Substitutions in a minibinder against a bacterial PqqD family protein

The target is a bacterial PqqD family protein with the sequence: MKPVIDLNAVCEKSPDVIAREIEDEILIVPLVAGIGDADDELYTLNETGQAIWQALDGRRTLNEVAALLAEEFDAPLDEVNTDVLGFTVELTGRGILVAKS

The starting minibinder is: SRRRRERRAGKYRRAVEQLPPGDRVEPDRVVAALYPGQQRTVARFLAGDVGDFTERKVILAEILLDYAIEEAAERRRARERRASGQ

Predicted starting complex, target first:
């Protein structure tokens, strides 16, 4: 369960979490054991994570997600690539995201 | 506040109680596989035992119950589809 995640990967949101947008936050609640942080019942995304989360659709590669976000936020692509990759590696390791390829 | 938390819990208790008995939300069925604390949180929330809940714990309980109520509604719709032959 340690796939190599690079910018050519396609990732999707786990079907075994609930995500809710409340005010300025996206809150994620795992529905099955082994997803999320065992010490936290509610996982929260910061502003950057929320943008990445909303762009993940299980069809775009991480390259494509980063390109969309870099354009939308007028941000350097290399910085967005790093943020997207880091976010994806972290949440895949927690089981909140799932790599398709 | 405590009064606000109790009102929020009461809303969900009433919603669950209005479901047919076969569709009633059971805390241990919705979240049994995740974390024992979540099971207790939902059970306490429905019972109105929320005096020490943080806002985030109330939000967690509401998220779990919204999900469970929606799942119960989907189960009912599936049964009705089978009964109607569609």
């Amino acid at each position: 369960m340690k796939p190599v995640i690079d910018l050519n990967a396609v990732c999707e949101k786990s079907p075994d979490v609930i995500a809710r947008e409340i005010e300025d936050e996206i809150l994620i609640v795992p529905l099955v054991a082994g997803i999320g942080d065992a010490d936290d019942e509610l996982y929260t995304l910061n502003e950057t994570g929320q943008a990445i989360w909303q762009a993940l659709d299980g069809r775009r590669t991480l390259n494509e997600v980063a390109a969309l976000l870099a354009e939308e936020f007028d941000a350097p692509l290399d910085e967005v690539n790093t943020d997207v990759l880091g976010f994806t590696v972290e949440l895949t390791g927690r089981g909140i995201l799932v790599a398709k390829s | 506040s405590r009064r606000r938390r109790e009102r929020r819990a009461g809303k969900y208790r009433r919603a669950v109680e209005q479901l047919p008995p076969g569709d009633r939300v059971e805390p241990d069925r919705v979240v049994a596989a995740l974390y024992p604390g979540q099971q207790r949180t939902v059970a306490r929330f429905l019972a109105g035992d929320v005096g020490d809940f943080t806002e985030r714990k109330v939000i967690l309980a509401e998220i779990l119950l919204d999900y469970a109520i929606e799942e119960a509604a989907e189960r009912r719709r599936a049964r009705e589809r089978r009964a109607s032959g569609q």

All structures, and whether each change helps or harms binding, are computed predictions that no measurement has confirmed.

1. Y35D+I63Y is predicted to be strongly deleterious, so the starting design remains the reference, the best so far. There, binder loop residue Y35 hydrogen-bonds to the backbone of target I35, and I63 in binder helix 4 rests against target strand residues I18, R20, I22, L27 and V29. The variant cannot be placed reliably on the target. Tyrosine may be too large for this mostly nonpolar patch, but either substitution could be responsible.

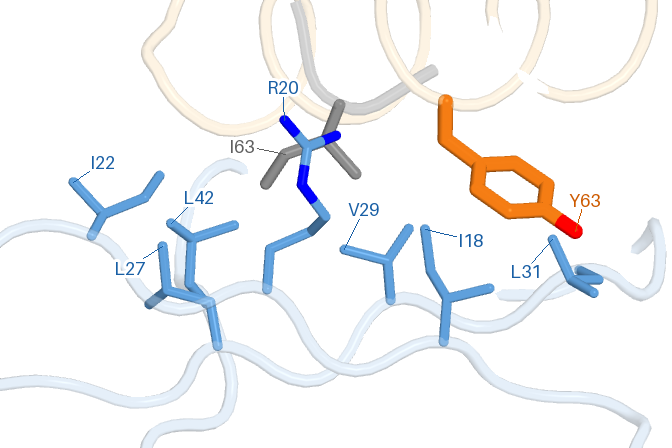
I63Y, with the old side chain in gray, the new one in orange, and target residues including I18, R20, I22, L27 and V29 in blue. These views use one predicted model apiece and draw its polar contacts as dashes; the text follows the consensus of the predictions, so the two can differ.

2. With Y35L, the modelled interaction gets stronger. The binder loop gives up its hydrogen bond and instead lays leucine against target L31, V32 and A38, nonpolar residues that plausibly suit an aliphatic partner. Other contacts shift too, with binder R40 and K57 gaining salt bridges to target D39 and D40, respectively. This design becomes the reference.

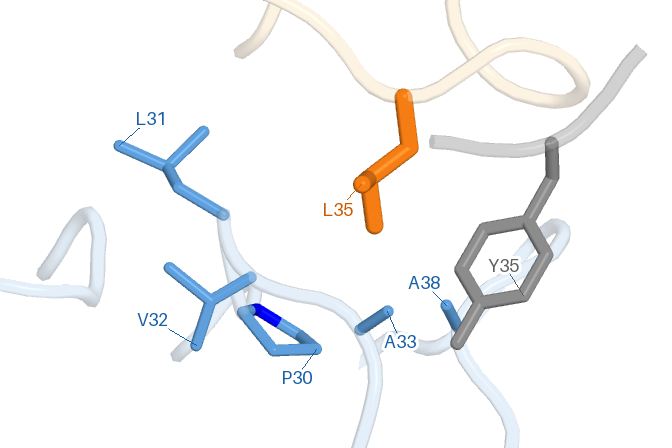
Y35L near target L31, V32, A33 and A38, with the old binder superimposed on the new pose.

3. L60V+I63F makes the modelled interaction much weaker. In the reference, these helix 4 residues cover adjoining surfaces: binder L60 meets target V29 and D40, and binder I63 meets the strand patch. No dependable binding mode emerges for the variant. A ring at 63 may crowd the strands while valine at 60 falls short, but this pair does not separate the effects.

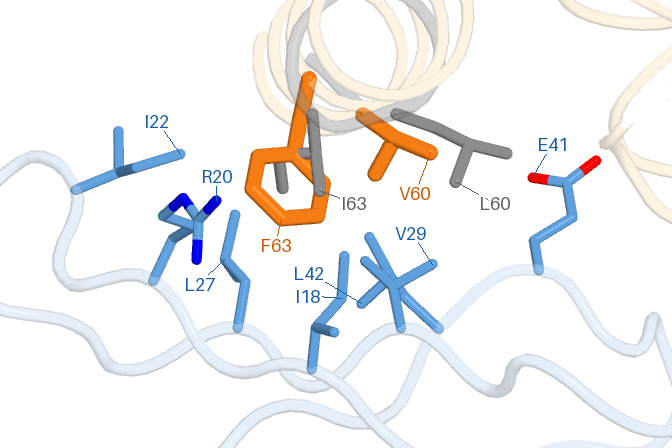
L60V+I63F with target I18, R20, I22, L27, V29, E41 and L42.

4. R56K is predicted to be beneficial. Arginine in binder helix 4 lies against target L42 and hydrogen-bonds to its backbone; lysine keeps the charge and the packing without that bond. The salt bridges gained in design 2 also disappear, so the contacts do not explain the improvement. The reference now carries Y35L+R56K.

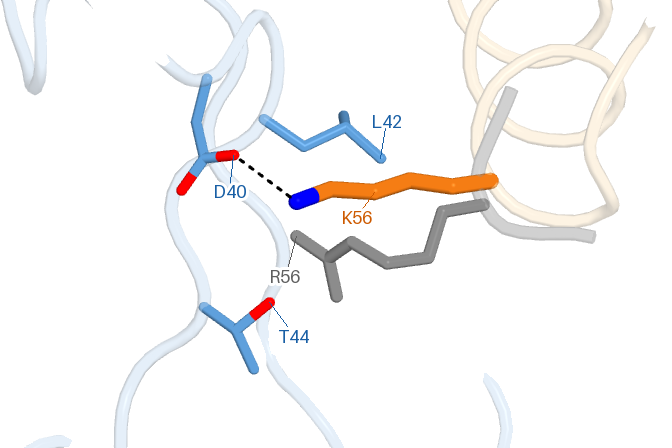
R56K beside target D40, L42 and T44.

5. For Q38M, the prediction is strongly deleterious. Q38, in binder helix 3, hydrogen-bonds to the backbone of target P30. Methionine is similar in size but has no amide to donate that bond, which may be why the variant finds no convincing position on the target.

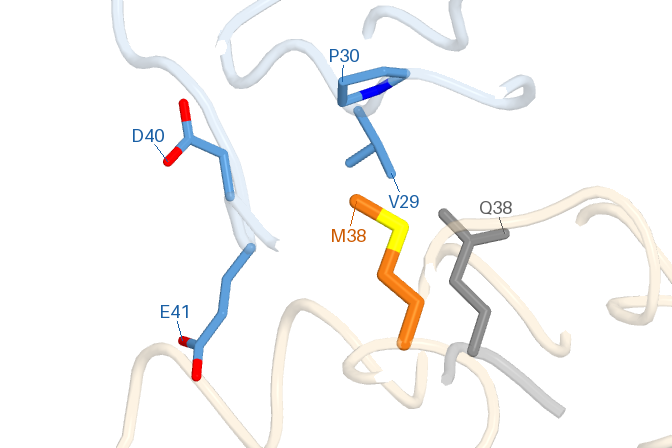
Q38M with target V29, P30, D40 and E41.

6. G37D weakens the modelled interaction. Glycine in binder helix 3 has no persistent target contact, whereas aspartate grazes target E41, and binder K57 gains a salt bridge to that same glutamate. Bringing two carboxylates together may cost more than the bridge returns. Design 4 remains the reference.

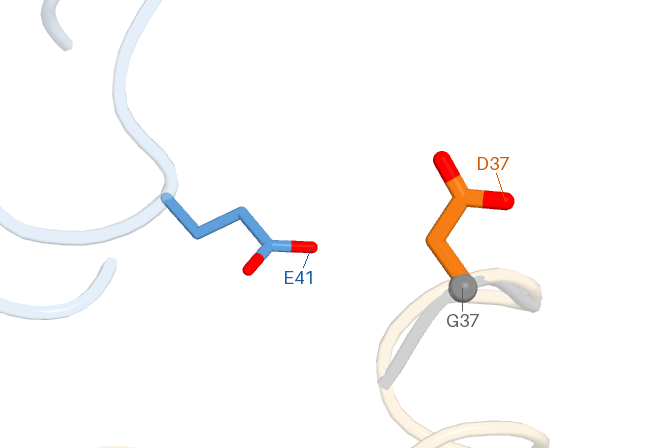
G37D and target E41.

7. Q38I leaves the modelled interaction far weaker, with no trustworthy arrangement of the complex. Isoleucine, like methionine, cannot replace the side-chain hydrogen bond to the backbone of target P30. Two differently shaped nonpolar residues fare alike, suggesting that the polar amide is what matters at binder position 38.

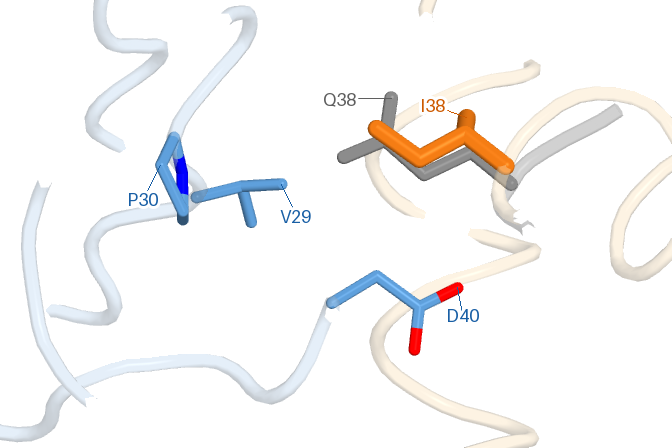
Q38I with target V29, P30 and D40.

8. L35T+E70D is predicted to be deleterious. Binder L35 spans target L31, V32 and A33 in the reference, but the shorter, more polar threonine reaches only A33. In binder helix 4, aspartate at 70 preserves the salt bridge to target R20, and binder I59 picks up target L42. Lost loop packing is the likelier cause, though the pair does not isolate it.

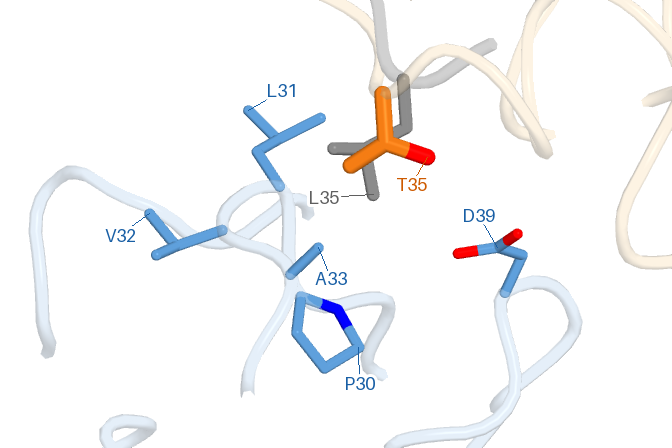
L35T beside target P30, L31, V32, A33 and D39.

9. Under K57N+L64F, the modelled interaction gets much weaker. Both binder residues lie in helix 4 and make only glancing contacts in the reference, K57 with target E41 and L64 with target I18 and V29. The variant's placement is too uncertain to read contacts from. Removing a positive charge near an acid could hurt, as could adding a ring where there may be little room.

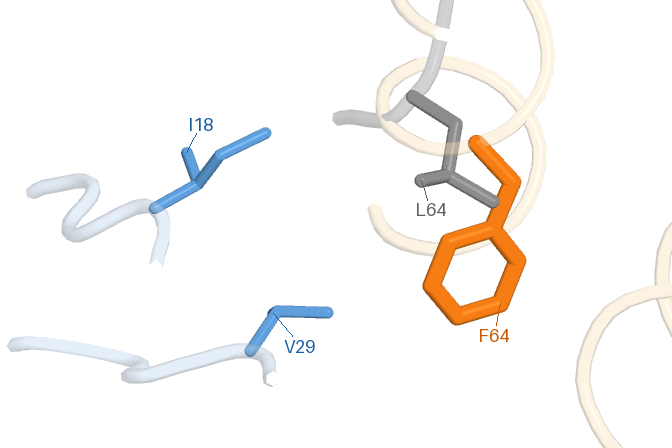
L64F with target I18 and V29.

10. L64E+Y67R is predicted to be severely deleterious and yields no reliable complex. In the reference, Y67 of binder helix 4 lies against target I18 and L31, while binder L64 brushes target I18 and V29. Both substitutions direct charge toward nonpolar side chains, where shedding water is probably costly. Their separate shares are unknown.

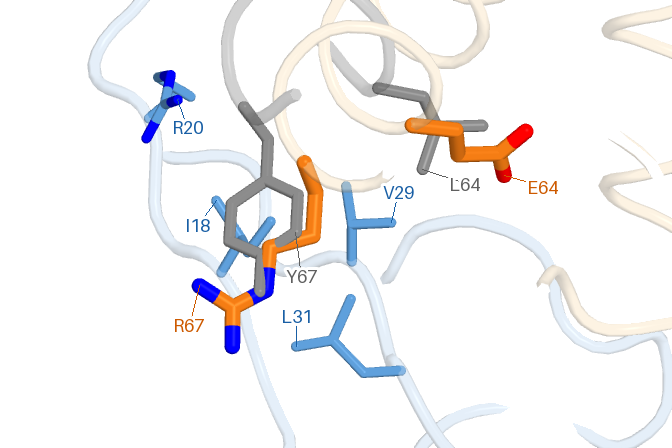
L64E+Y67R with target I18, R20, V29 and L31.

11. P27F+G37D strengthens the modelled interaction. Neither binder position holds a steady target contact before or after, although binder K57 gains a salt bridge to target E41. Design 6 has the same aspartate and bridge yet fares worse, so the difference points to F27 in binder helix 2, at least alongside D37. It may act through the binder's own fold; the contacts offer no explanation. Both substitutions enter the reference.

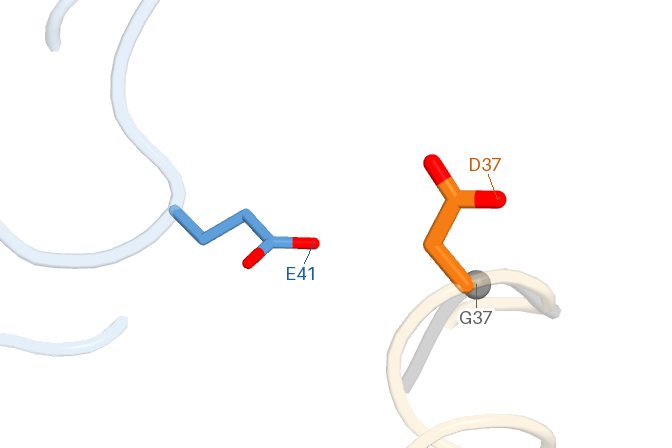
G37D shown with target E41.

12. K56F is predicted to be highly deleterious. Binder K56 rests on target L42, but with phenylalanine there is no credible docked structure. Arginine and lysine both support a defined complex, so this site, near acidic target residues, seems to prefer a flexible, positive side chain to a rigid ring.

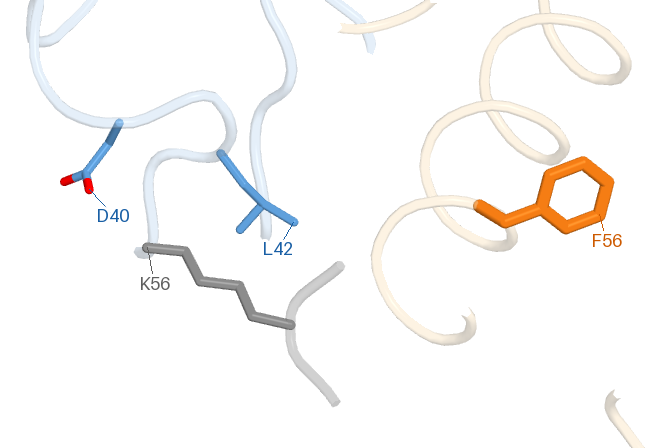
K56F near target D40 and L42, with the variant superimposed on the earlier design's pose.

13. With I63R, the modelled interaction becomes far weaker. Binder I63 nestles among target I18, R20, I22 and V29, and the arginine variant has no well-defined placement. A long cation is probably a poor match for nonpolar residues flanked by the target's own positive R20. Here a change at 63 alone is enough to disrupt the predicted complex.

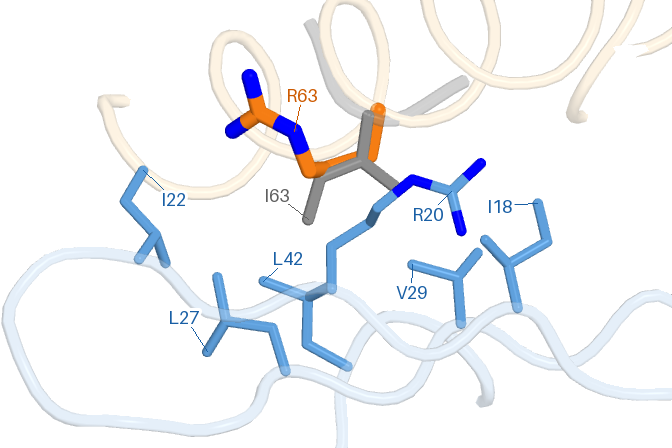
I63R among target I18, R20, I22, L27, V29 and L42.

14. E70D is predicted to be neutral and is not carried forward. Binder E70 forms a salt bridge with target R20, which the shorter aspartate does not maintain in this design. The bridge therefore appears to add little, supporting the inference that L35T causes the loss in design 8.

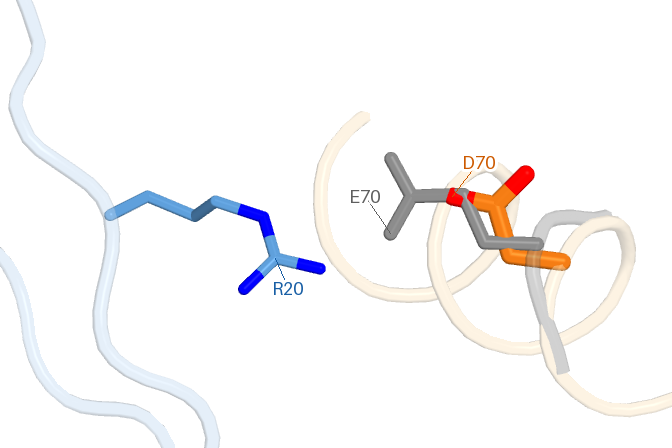
E70D and target R20.

15. L60Y+I63V gives a weaker modelled interaction. Tyrosine at binder position 60 retains leucine's contacts with target V29, E41 and L42, and binder K57 adds packing against E41. Valine at 63 keeps target I18, R20 and V29 but, being one carbon smaller, misses I22. Incomplete coverage of the strands may explain the loss, though tyrosine's bulk could contribute.

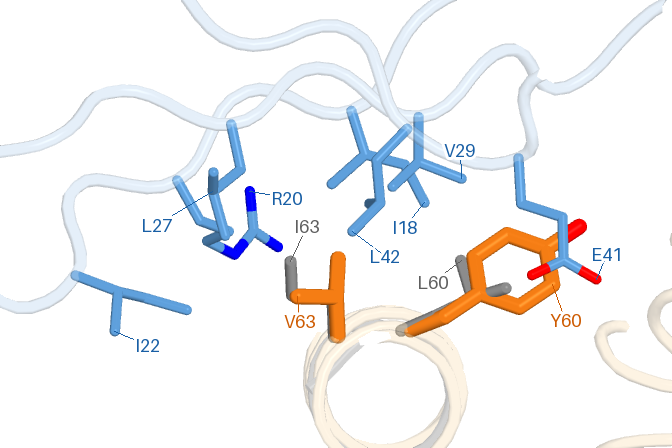
L60Y+I63V with target I18, R20, I22, V29, E41 and L42.

16. For L35V+Y67R, the predicted effect is strongly deleterious. Valine in the binder loop loses target L31 and only skims V32 and A33, while arginine at 67 still lies against target I18 and L31. Binder I63 also loses target I22, and binder E70 its salt bridge. New contacts from binder D37 and Q38 to target E41 evidently do not compensate. Both reduced loop packing and charge on a nonpolar surface are plausible causes.

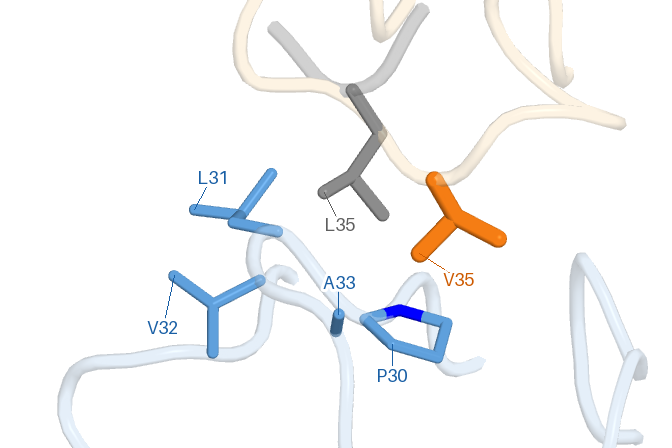
L35V beside target P30, L31, V32 and A33.

17. L60V+Y67F leaves the modelled interaction essentially unchanged, and the reference stands. Phenylalanine keeps the contacts with target I18 and L31, suggesting that the hydroxyl of binder Y67 is dispensable. Valine at 60 holds target E41 and L42 but loses V29, and the salt bridge from binder K57 disappears. Unless the substitutions offset each other, both are tolerated, which casts suspicion on I63F in design 3.

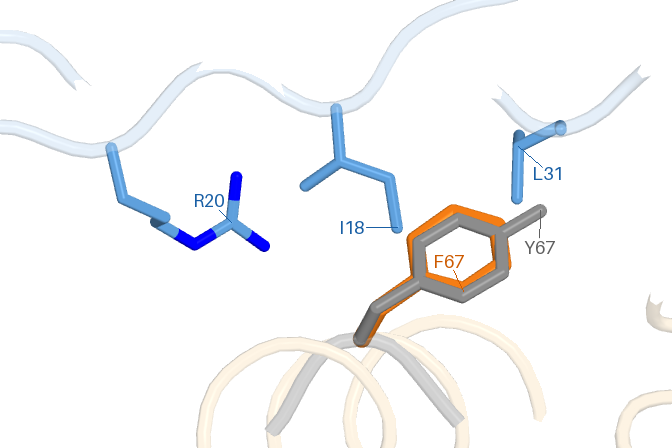
Y67F with target I18, R20 and L31.

18. D37G+Y67N is predicted to be deleterious. Asparagine at binder position 67 keeps target I18 and hydrogen-bonds to target R20, but loses target L31. Glycine at 37 makes a backbone hydrogen bond to target D39, which binder L35 and Q38 now also contact, while binder K57 and L60 let go of target E41. The new polar bonds may not repay the missing ring, although the two substitutions are not separated.

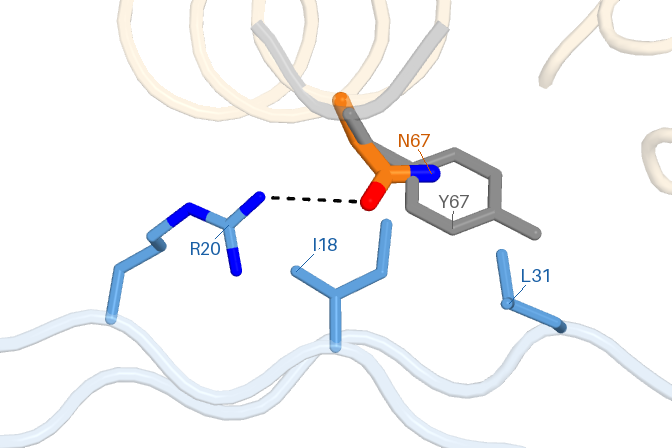
Y67N with target I18, R20 and L31.

The best overall is design 11, which carries P27F+Y35L+G37D+R56K and is predicted to interact far more strongly than the start, through a confidently modelled interface. Its sequence is: SRRRRERRAGKYRRAVEQLPPGDRVEFDRVVAALLPDQQRTVARFLAGDVGDFTEKKVILAEILLDYAIEEAAERRRARERRASGQ

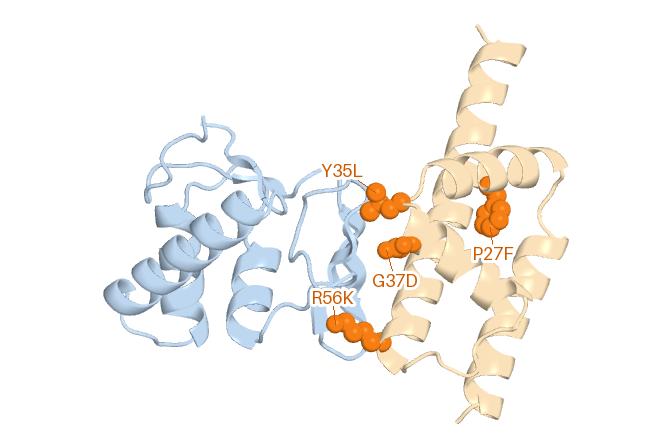
The whole final complex, with the target in pale blue, the binder in pale orange, and side chains that differ from the start as orange spheres.

Against this target, the predictions favor well-fitted nonpolar side chains on two neighboring surfaces. On the target strands around I18, I22 and V29, they favor isoleucine at binder position 63; every design with a ring, a charge or a smaller residue there fares worse, though only arginine is tested alone. On the target loop from L31 to A33, they favor leucine at binder position 35, which covers more than valine or threonine. An aromatic ring at binder position 67 links the two surfaces, and leucine, or apparently valine, serves at 60.

The predictions also favor glutamine at binder position 38, bonding to the backbone of target P30, and lysine at 56, against target L42. Binder F27 helps in the presence of D37 without steadily touching the target, whereas the salt bridges from binder K57 and E70 seem secondary. The changes to avoid are charge facing the nonpolar surfaces, nonpolar replacements at 38, and phenylalanine at 56.